# Shaping a nanobody against TreF

How does a binder hold on to a surface that mixes charged and oily side chains across helices, a strand and loops? It has to cover the oily patches while replacing the water that polar groups lose on contact. That is the problem posed by this site on TreF, an archaeal protein, and the binder here is a nanobody of 113 residues. The structures and binding effects described below may be plausible, but they are computed predictions, not measurements.

The target sequence, possibly a single domain of TreF: MKTYLMIWYNSDGGATPSEIKNRLMSLGFQPIQGPYDYVYDWGDNVDVYEILEFGDKVHLSLQDMGVIFKLETSEGYH

The starting nanobody: DVQLQASGGGSVQAGGSLRLSCVASQNISNIITVGWYRQVPGSQRERVALIIGDSIKYAGSVEGRFTISRDNAKNSIYLQMNNLKPEDSAVYYCRANHGTAYWGQGTQVTVSS

Here is the predicted structure of the unmutated complex.
Amino acid sequence: MKTYLMIWYNSDGGATPSEIKNRLMSLGFQPIQGPYDYVYDWGDNVDVYEILEFGDKVHLSLQDMGVIFKLETSEGYH
Amino acid sequence: DVQLQASGGGSVQAGGSLRLSCVASQNISNIITVGWYRQVPGSQRERVALIIGDSIKYAGSVEGRFTISRDNAKNSIYLQMNNLKPEDSAVYYCRANHGTAYWGQGTQVTVSS
Repeated sequence: MKTYLMIWYNSDGGATPSEIKNRLMSLGFQPIQGPYDYVYDWGDNVDVYEILEFGDKVHLSLQDMGVIFKLETSEGYH
Repeated sequence: DVQLQASGGGSVQAGGSLRLSCVASQNISNIITVGWYRQVPGSQRERVALIIGDSIKYAGSVEGRFTISRDNAKNSIYLQMNNLKPEDSAVYYCRANHGTAYWGQGTQVTVSS
């Protein structure tokens, strides 16, 4: 189970890409190439409540950084 | 990378108590998700207790009897298990999730009637 993040930066007054990367990596995201910008790997044995509460934490952590983001959680390629 | 060392298991009579400890190899203050799981041979590993940021979740079968806590200064995660029952017998694993899942080696808990 993996949570993917795609992010859109604001050119007017938002946090820098480096600041946002540092914030996301401090939450445990790793940068990736492809249709998403970051990934968080739950491994096996994840509860849906963990995913939901993590999503809330991501939202709260980014809400003051002037970005738009999308989270998608999927099993990936098992 | 986080390495986890679980301890505190043992044998106890029903109604007894045990305290499990899990020590991390590095500072865990920035790790959002930590918890305890248990497994009986032949069954899937099940969630027992979880800390996600400020929220705590328990399995229904242990709520009111078990208490999870963390001490970031000691890089430790605890599970206080009270009023133990034979069905609590299992190998208990701690978990920390930070970009990937990290697992302790397990500690055996055996509750006899």

Numbering is sequential along each chain and follows no antibody scheme. Every substitution is in the binder, and each variant is made from and compared with the running best. At first that is the starting design, which the model cannot place on the target with confidence.

## The CDR2 and CDR3 loops

What happens when G53Q/G99Q puts glutamines in place of two glycines, in CDR2 and CDR3? Without a dependable starting pose, neither glycine has contacts to describe.

Result: The variant is less likely to bind, by the model, and is dropped. Its placement remains uncertain, and the two substitutions cannot be judged separately.

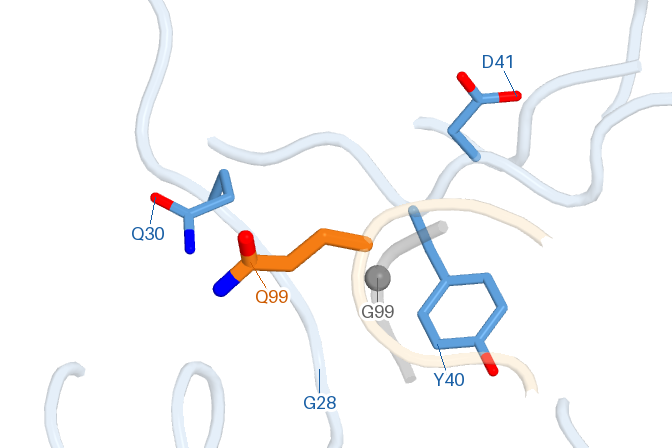
G99Q is shown near target G28, Q30, Y40 and D41, with the old side chain gray, the new one orange and target residues blue, as in all the close-ups. Each close-up shows one of several predicted models, with close polar atoms joined by dashes; the description keeps to bonds found in a majority of the models.

How does N97I/G99T fare? It puts two side chains that branch close to the backbone into CDR3, at positions with no established partners.

Result: Predicted binding becomes less likely, so the starting design stays. No reliable pose appears. Such branching restricts a loop's shapes, but there are no contacts to show whether that is the cause.

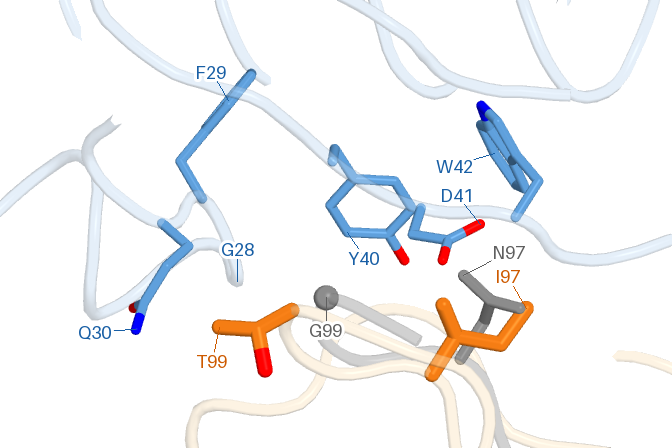
N97I/G99T is shown with target G28, Q30, Y40, D41 and W42.

Does T100S matter? It removes a methyl group and keeps the hydroxyl of a CDR3 residue that has no assigned contacts.

Result: The model finds binding about as likely as before, and the substitution is not kept. The binder still lacks a settled position.

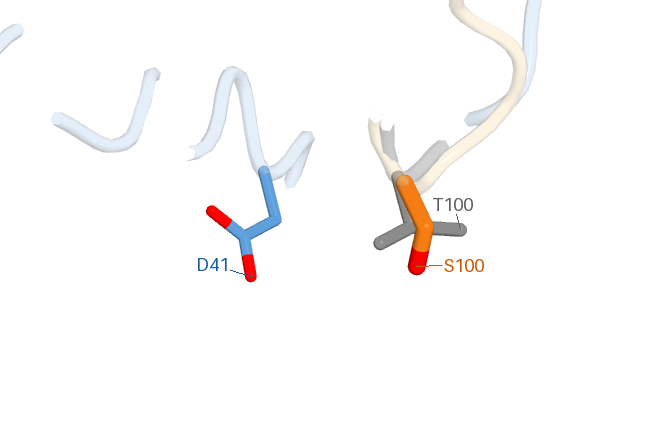
T100S is shown beside target D41.

What does N97L do? It trades the polar amide of N97, whose partners are unknown, for an oily side chain of similar shape.

Result: By the model, this variant is less likely to bind, and it is set aside. The pose is still unresolved, so oiliness at position 97 appears insufficient by itself.

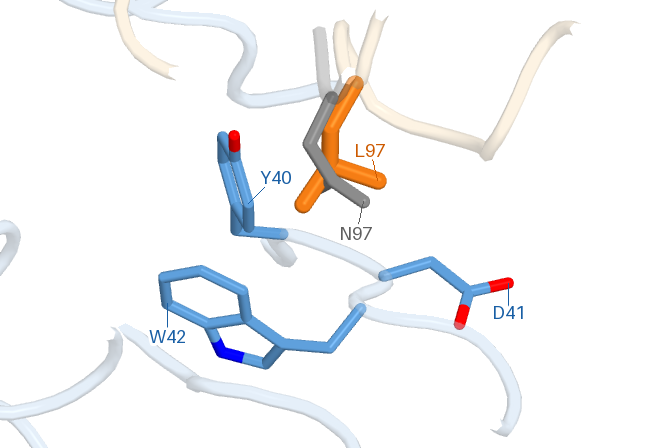
N97L is shown with target Y40, D41 and W42.

And N97L/A101F, which combines that leucine with an aromatic ring farther along CDR3? Neither original residue has a defined contact.

Result: The computed chance of binding falls, again without a trustworthy pose, and the pair is dropped. Because N97L also loses ground alone, this says little about the phenylalanine.

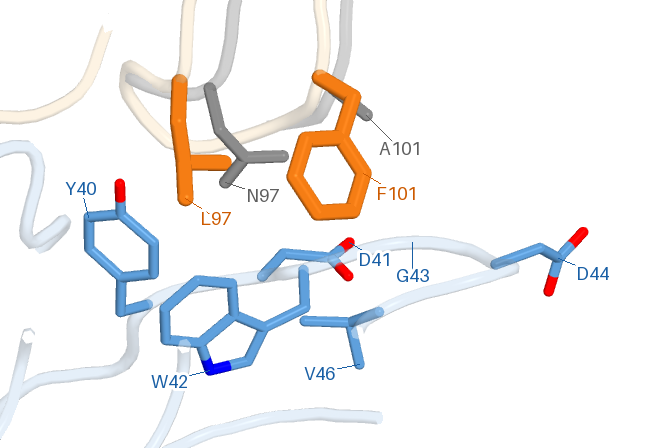
N97L/A101F is shown with the target stretch from Y40 to D44, along with V46.

What about N97M, which gives the same unplaced asparagine's position a long, unbranched side chain?

Result: This variant is more likely to bind, by the model, and becomes the running best. A pose now emerges, in which M97 rests against target W42 and hydrogen-bonds to target Y40 through a backbone group. Methionine is flexible and its sulfur pairs well with aromatic rings, so it may settle against the tryptophan in a way that asparagine and branched leucine cannot.

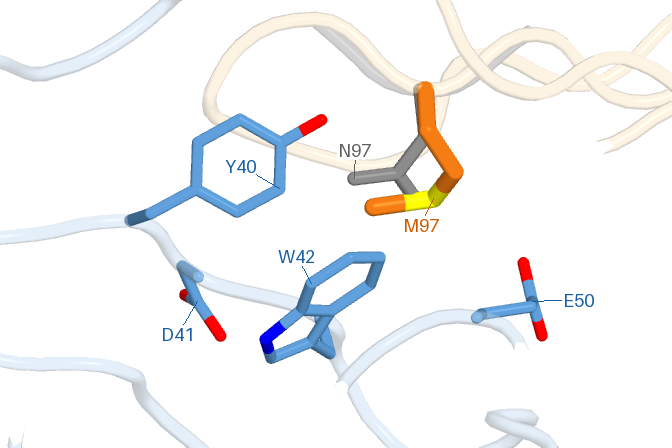
N97M is shown with target Y40, D41, W42 and E50.

## The target's strand and flanking helices

What follows from K57I/H98I? The binder's K57, in CDR2, lies against target Y49, while H98 in CDR3 rests on target L27 and G28.

Result: The model rates binding far less likely, and the N97M design remains the running best. The pose is no longer dependable. Isoleucine may lack the reach of lysine or the flat face of histidine, but either substitution could be responsible.

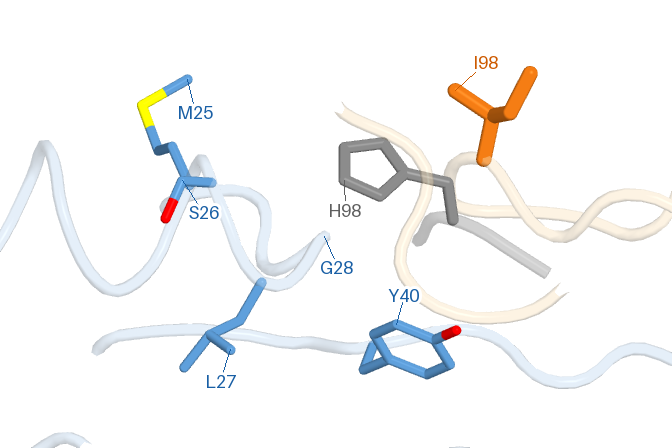
H98I is shown with target M25, S26, L27, G28 and Y40.

How does G99L affect the meeting with the target's strand? G99 makes a backbone-to-backbone hydrogen bond with target D41.

Result: Binding is much less likely in the prediction, no firm pose survives, and glycine stays. A backbone bond requires the chains to come close, so a leucine side chain may crowd the approach or disfavor a bend that glycine allows.

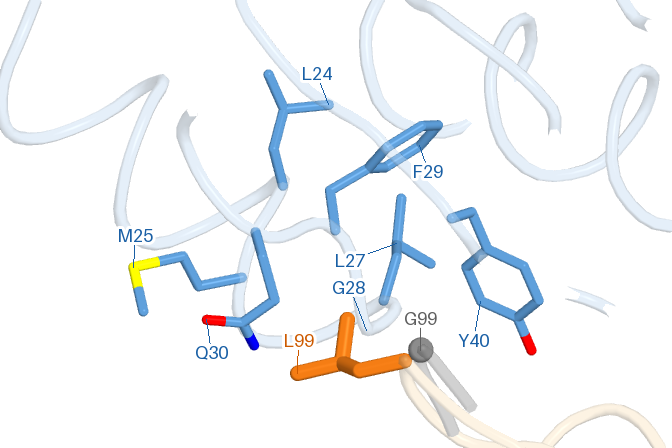
G99L is shown with the variant laid onto the earlier design's pose, near target L24, M25, L27, G28 and Y40.

What does D54Y/G99S bring? The binder's D54, in CDR2, only grazes target K57, and G99 holds the backbone bond to target D41.

Result: The pair makes binding far less likely, by the model, and is discarded. The binder loses its defined placement. Even serine may be too much at position 99, though the accompanying tyrosine leaves that unproven.

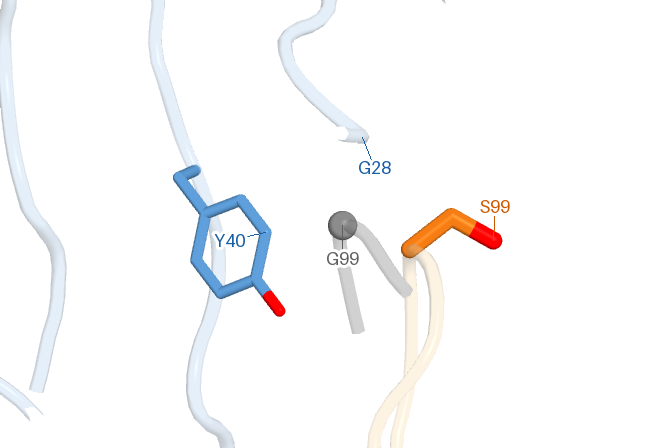
G99S is shown with target G28 and Y40.

What is the effect of R95N? R95, at the base of CDR3, forms a salt bridge with target E50 and a hydrogen bond to the backbone of target N45.

Result: The predicted likelihood of binding drops sharply, the pose becomes uncertain, and arginine is retained. Asparagine can form hydrogen bonds, but it is short and neutral, so it probably cannot serve both partners.

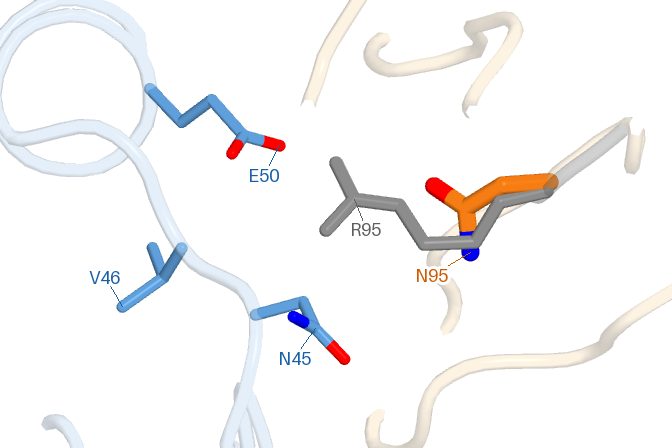
R95N is shown with the variant laid onto the earlier design's pose, near target N45, V46 and E50.

How does M97I compare? It swaps one oily residue for another where methionine contacts target W42 and makes the backbone bond to target Y40.

Result: Isoleucine leaves the nanobody much less likely to bind, by the model, with no reliable pose. M97 stays. Together with the leucine variants, this suggests that the position needs an unbranched shape as well as a nonpolar surface.

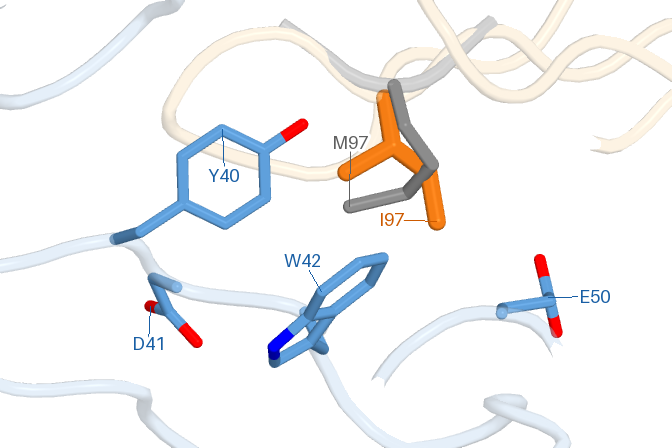
M97I is shown with target Y40, D41, W42 and E50.

What about G99V, a compact branched side chain at the glycine that bonds to the backbone of target D41?

Result: Here the model makes binding far less likely and cannot place the binder with confidence, so the variant is dropped. Valine is smaller than leucine, yet it probably meets the same limit on space or backbone shape.

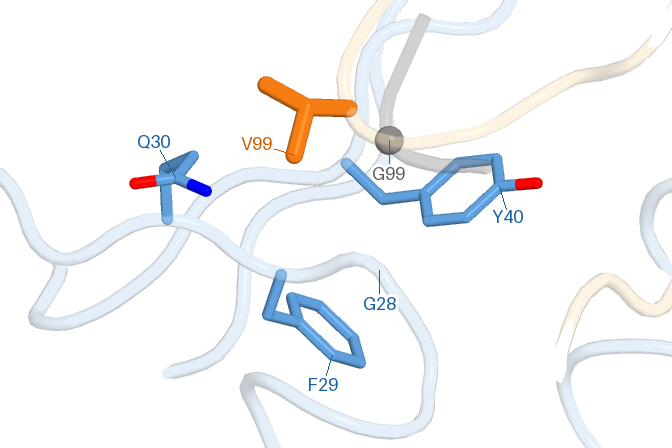
G99V is shown with target G28, F29, Q30 and Y40.

## Along CDR3, from position 95 to 101

What does A101P do to the loop? A101 makes only glancing contact with target D41 and W42.

Result: By the model the variant is more likely to bind, and it takes over as the running best, carrying N97M/A101P. P101 nestles against target W42 and G43. Its ring probably adds nonpolar contact while restraining CDR3 in a shape that suits the strand.

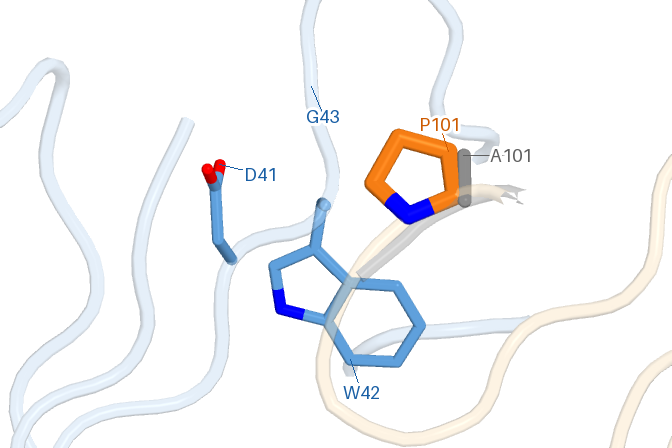
A101P is shown with target D41, W42 and G43.

How does R95F fare, placing an aromatic ring where arginine links target E50 and the backbone of target N45?

Result: The variant is far less likely to bind in the model and is not kept. No dependable pose remains. Phenylalanine offers bulk but neither charge nor a side-chain hydrogen-bond donor, which supports the inference that arginine's charge and reach are what count.

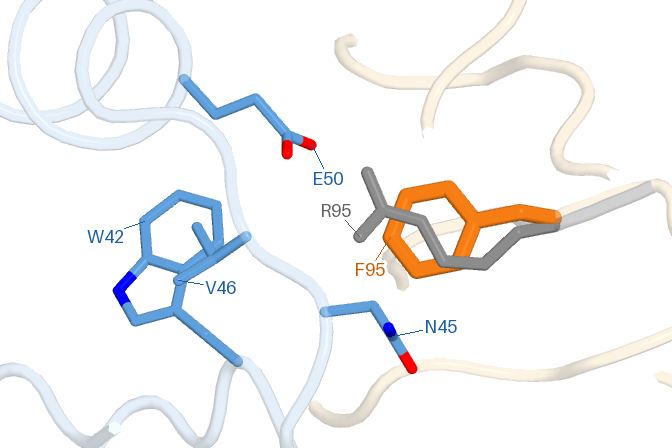
R95F is shown with the variant laid onto the earlier design's pose, near target W42, N45, V46 and E50.

What happens with G99R, which adds a positive charge near acidic target D41? In the running best, G99 has a backbone hydrogen bond to target Y40 as well as its bond to the D41 backbone.

Result: Computed binding becomes much less likely and the placement turns uncertain, so glycine remains. Any attraction to the aspartate apparently fails to offset the cost of a side chain here.

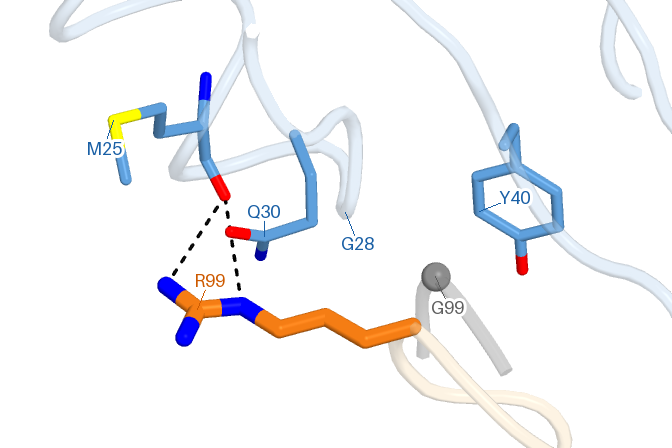
G99R is shown with target M25, G28, Q30 and Y40.

What does P101N change? It substitutes a polar amide for the ring that lies against target W42 and G43.

Result: The model considers this variant less likely to bind, and proline stays. N101 hydrogen-bonds to the backbone of target W42. Elsewhere, binder T33 gains a hydrogen bond to target E50, while binder L50 loses its contact with that residue. The new bonds probably do not repay the loss of proline's packing and rigidity.

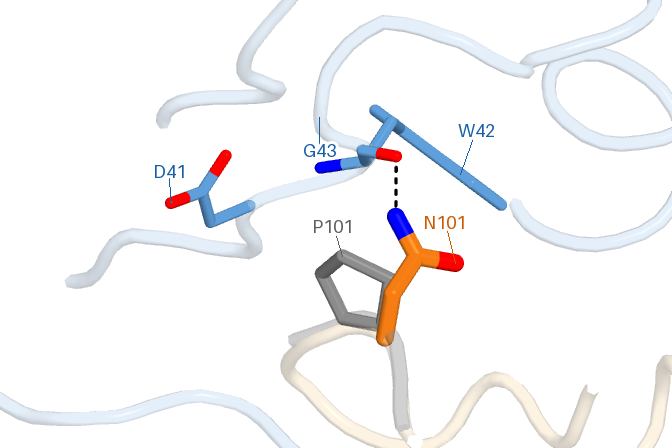
P101N is shown with target D41, W42 and G43.

And G99T by itself, putting a small polar side chain on the residue whose backbone bonds to target Y40 and D41?

Result: Binding is far less likely, by the model, the pose is unresolved, and the running best is unchanged. Oily, charged and polar replacements have all fared poorly here, which points to glycine's small size or backbone freedom as the requirement.

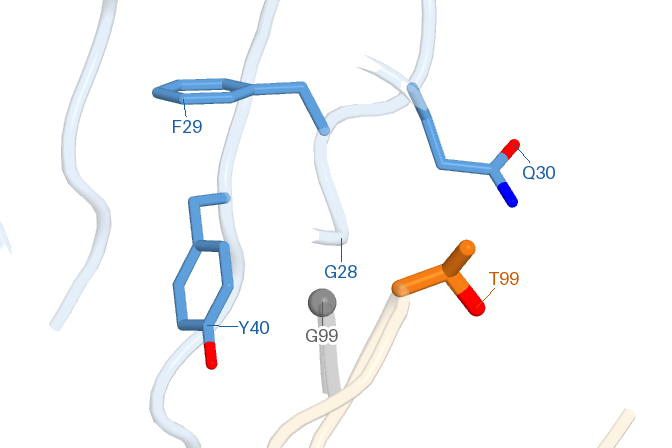
G99T is shown with target G28, F29, Q30 and Y40.

## CDR1, CDR2 and the facing helix

What comes of I32F/K57N? I32 in CDR1 lies against target F54 and K57, and the binder's own K57 now contacts target D47 and Y49.

Result: The pair is more likely to bind, by the model, and becomes the running best. F32 keeps both of isoleucine's partners and adds target E53, while N57 merely brushes target Y49. The broader ring may cover the helix more fully, but neither substitution is tested alone, so the credit cannot be divided.

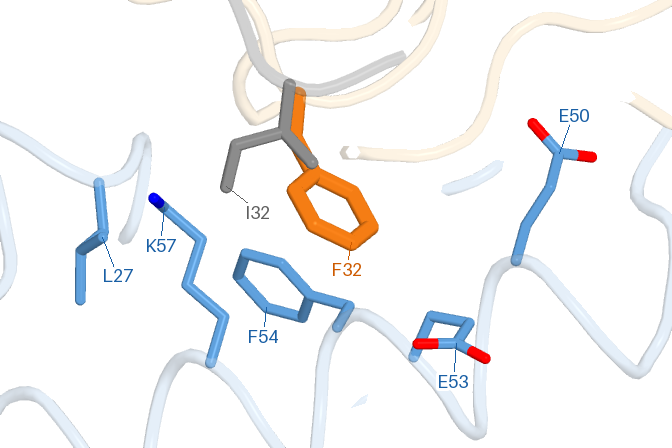
I32F is shown with target L27, E50, E53, F54 and K57.

## The whole interface

The best design overall carries I32F/K57N/N97M/A101P. By the model it is far more likely to bind than the starting nanobody, although its interface is predicted with only moderate confidence.

Its sequence: DVQLQASGGGSVQAGGSLRLSCVASQNISNIFTVGWYRQVPGSQRERVALIIGDSINYAGSVEGRFTISRDNAKNSIYLQMNNLKPEDSAVYYCRAMHGTPYWGQGTQVTVSS

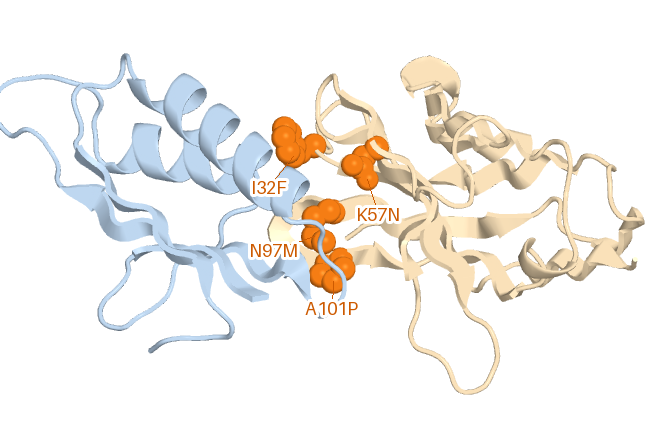
The final complex is shown with the target pale blue, the binder pale orange and the side chains that differ from the start as orange spheres.

What does this target want from a binder? The predictions favor a CDR3 that lies closely along the target strand from Y40 to G43. That calls for flexible, unbranched methionine at binder position 97 against target Y40 and W42, glycine at 99 for the backbone bonds, and proline at 101 against target W42 and G43. Position 95 needs the length and positive charge of arginine to join target E50 and the N45 backbone.

Around this core, binder H98 rests on target L27 and G28, and F32, favored together with N57, covers target E53, F54 and K57. Binder T33, L50 and I52 gather around target E50. In the framework, Y37 and W103 meet target N45, and R47 forms a salt bridge with target D47. None of these surrounding residues is tested on its own, so their side-chain needs are less certain.

The predictions argue against any side chain at position 99, branched residues at 97, neutral replacements at 95, and giving up the proline at 101 for an extra hydrogen bond.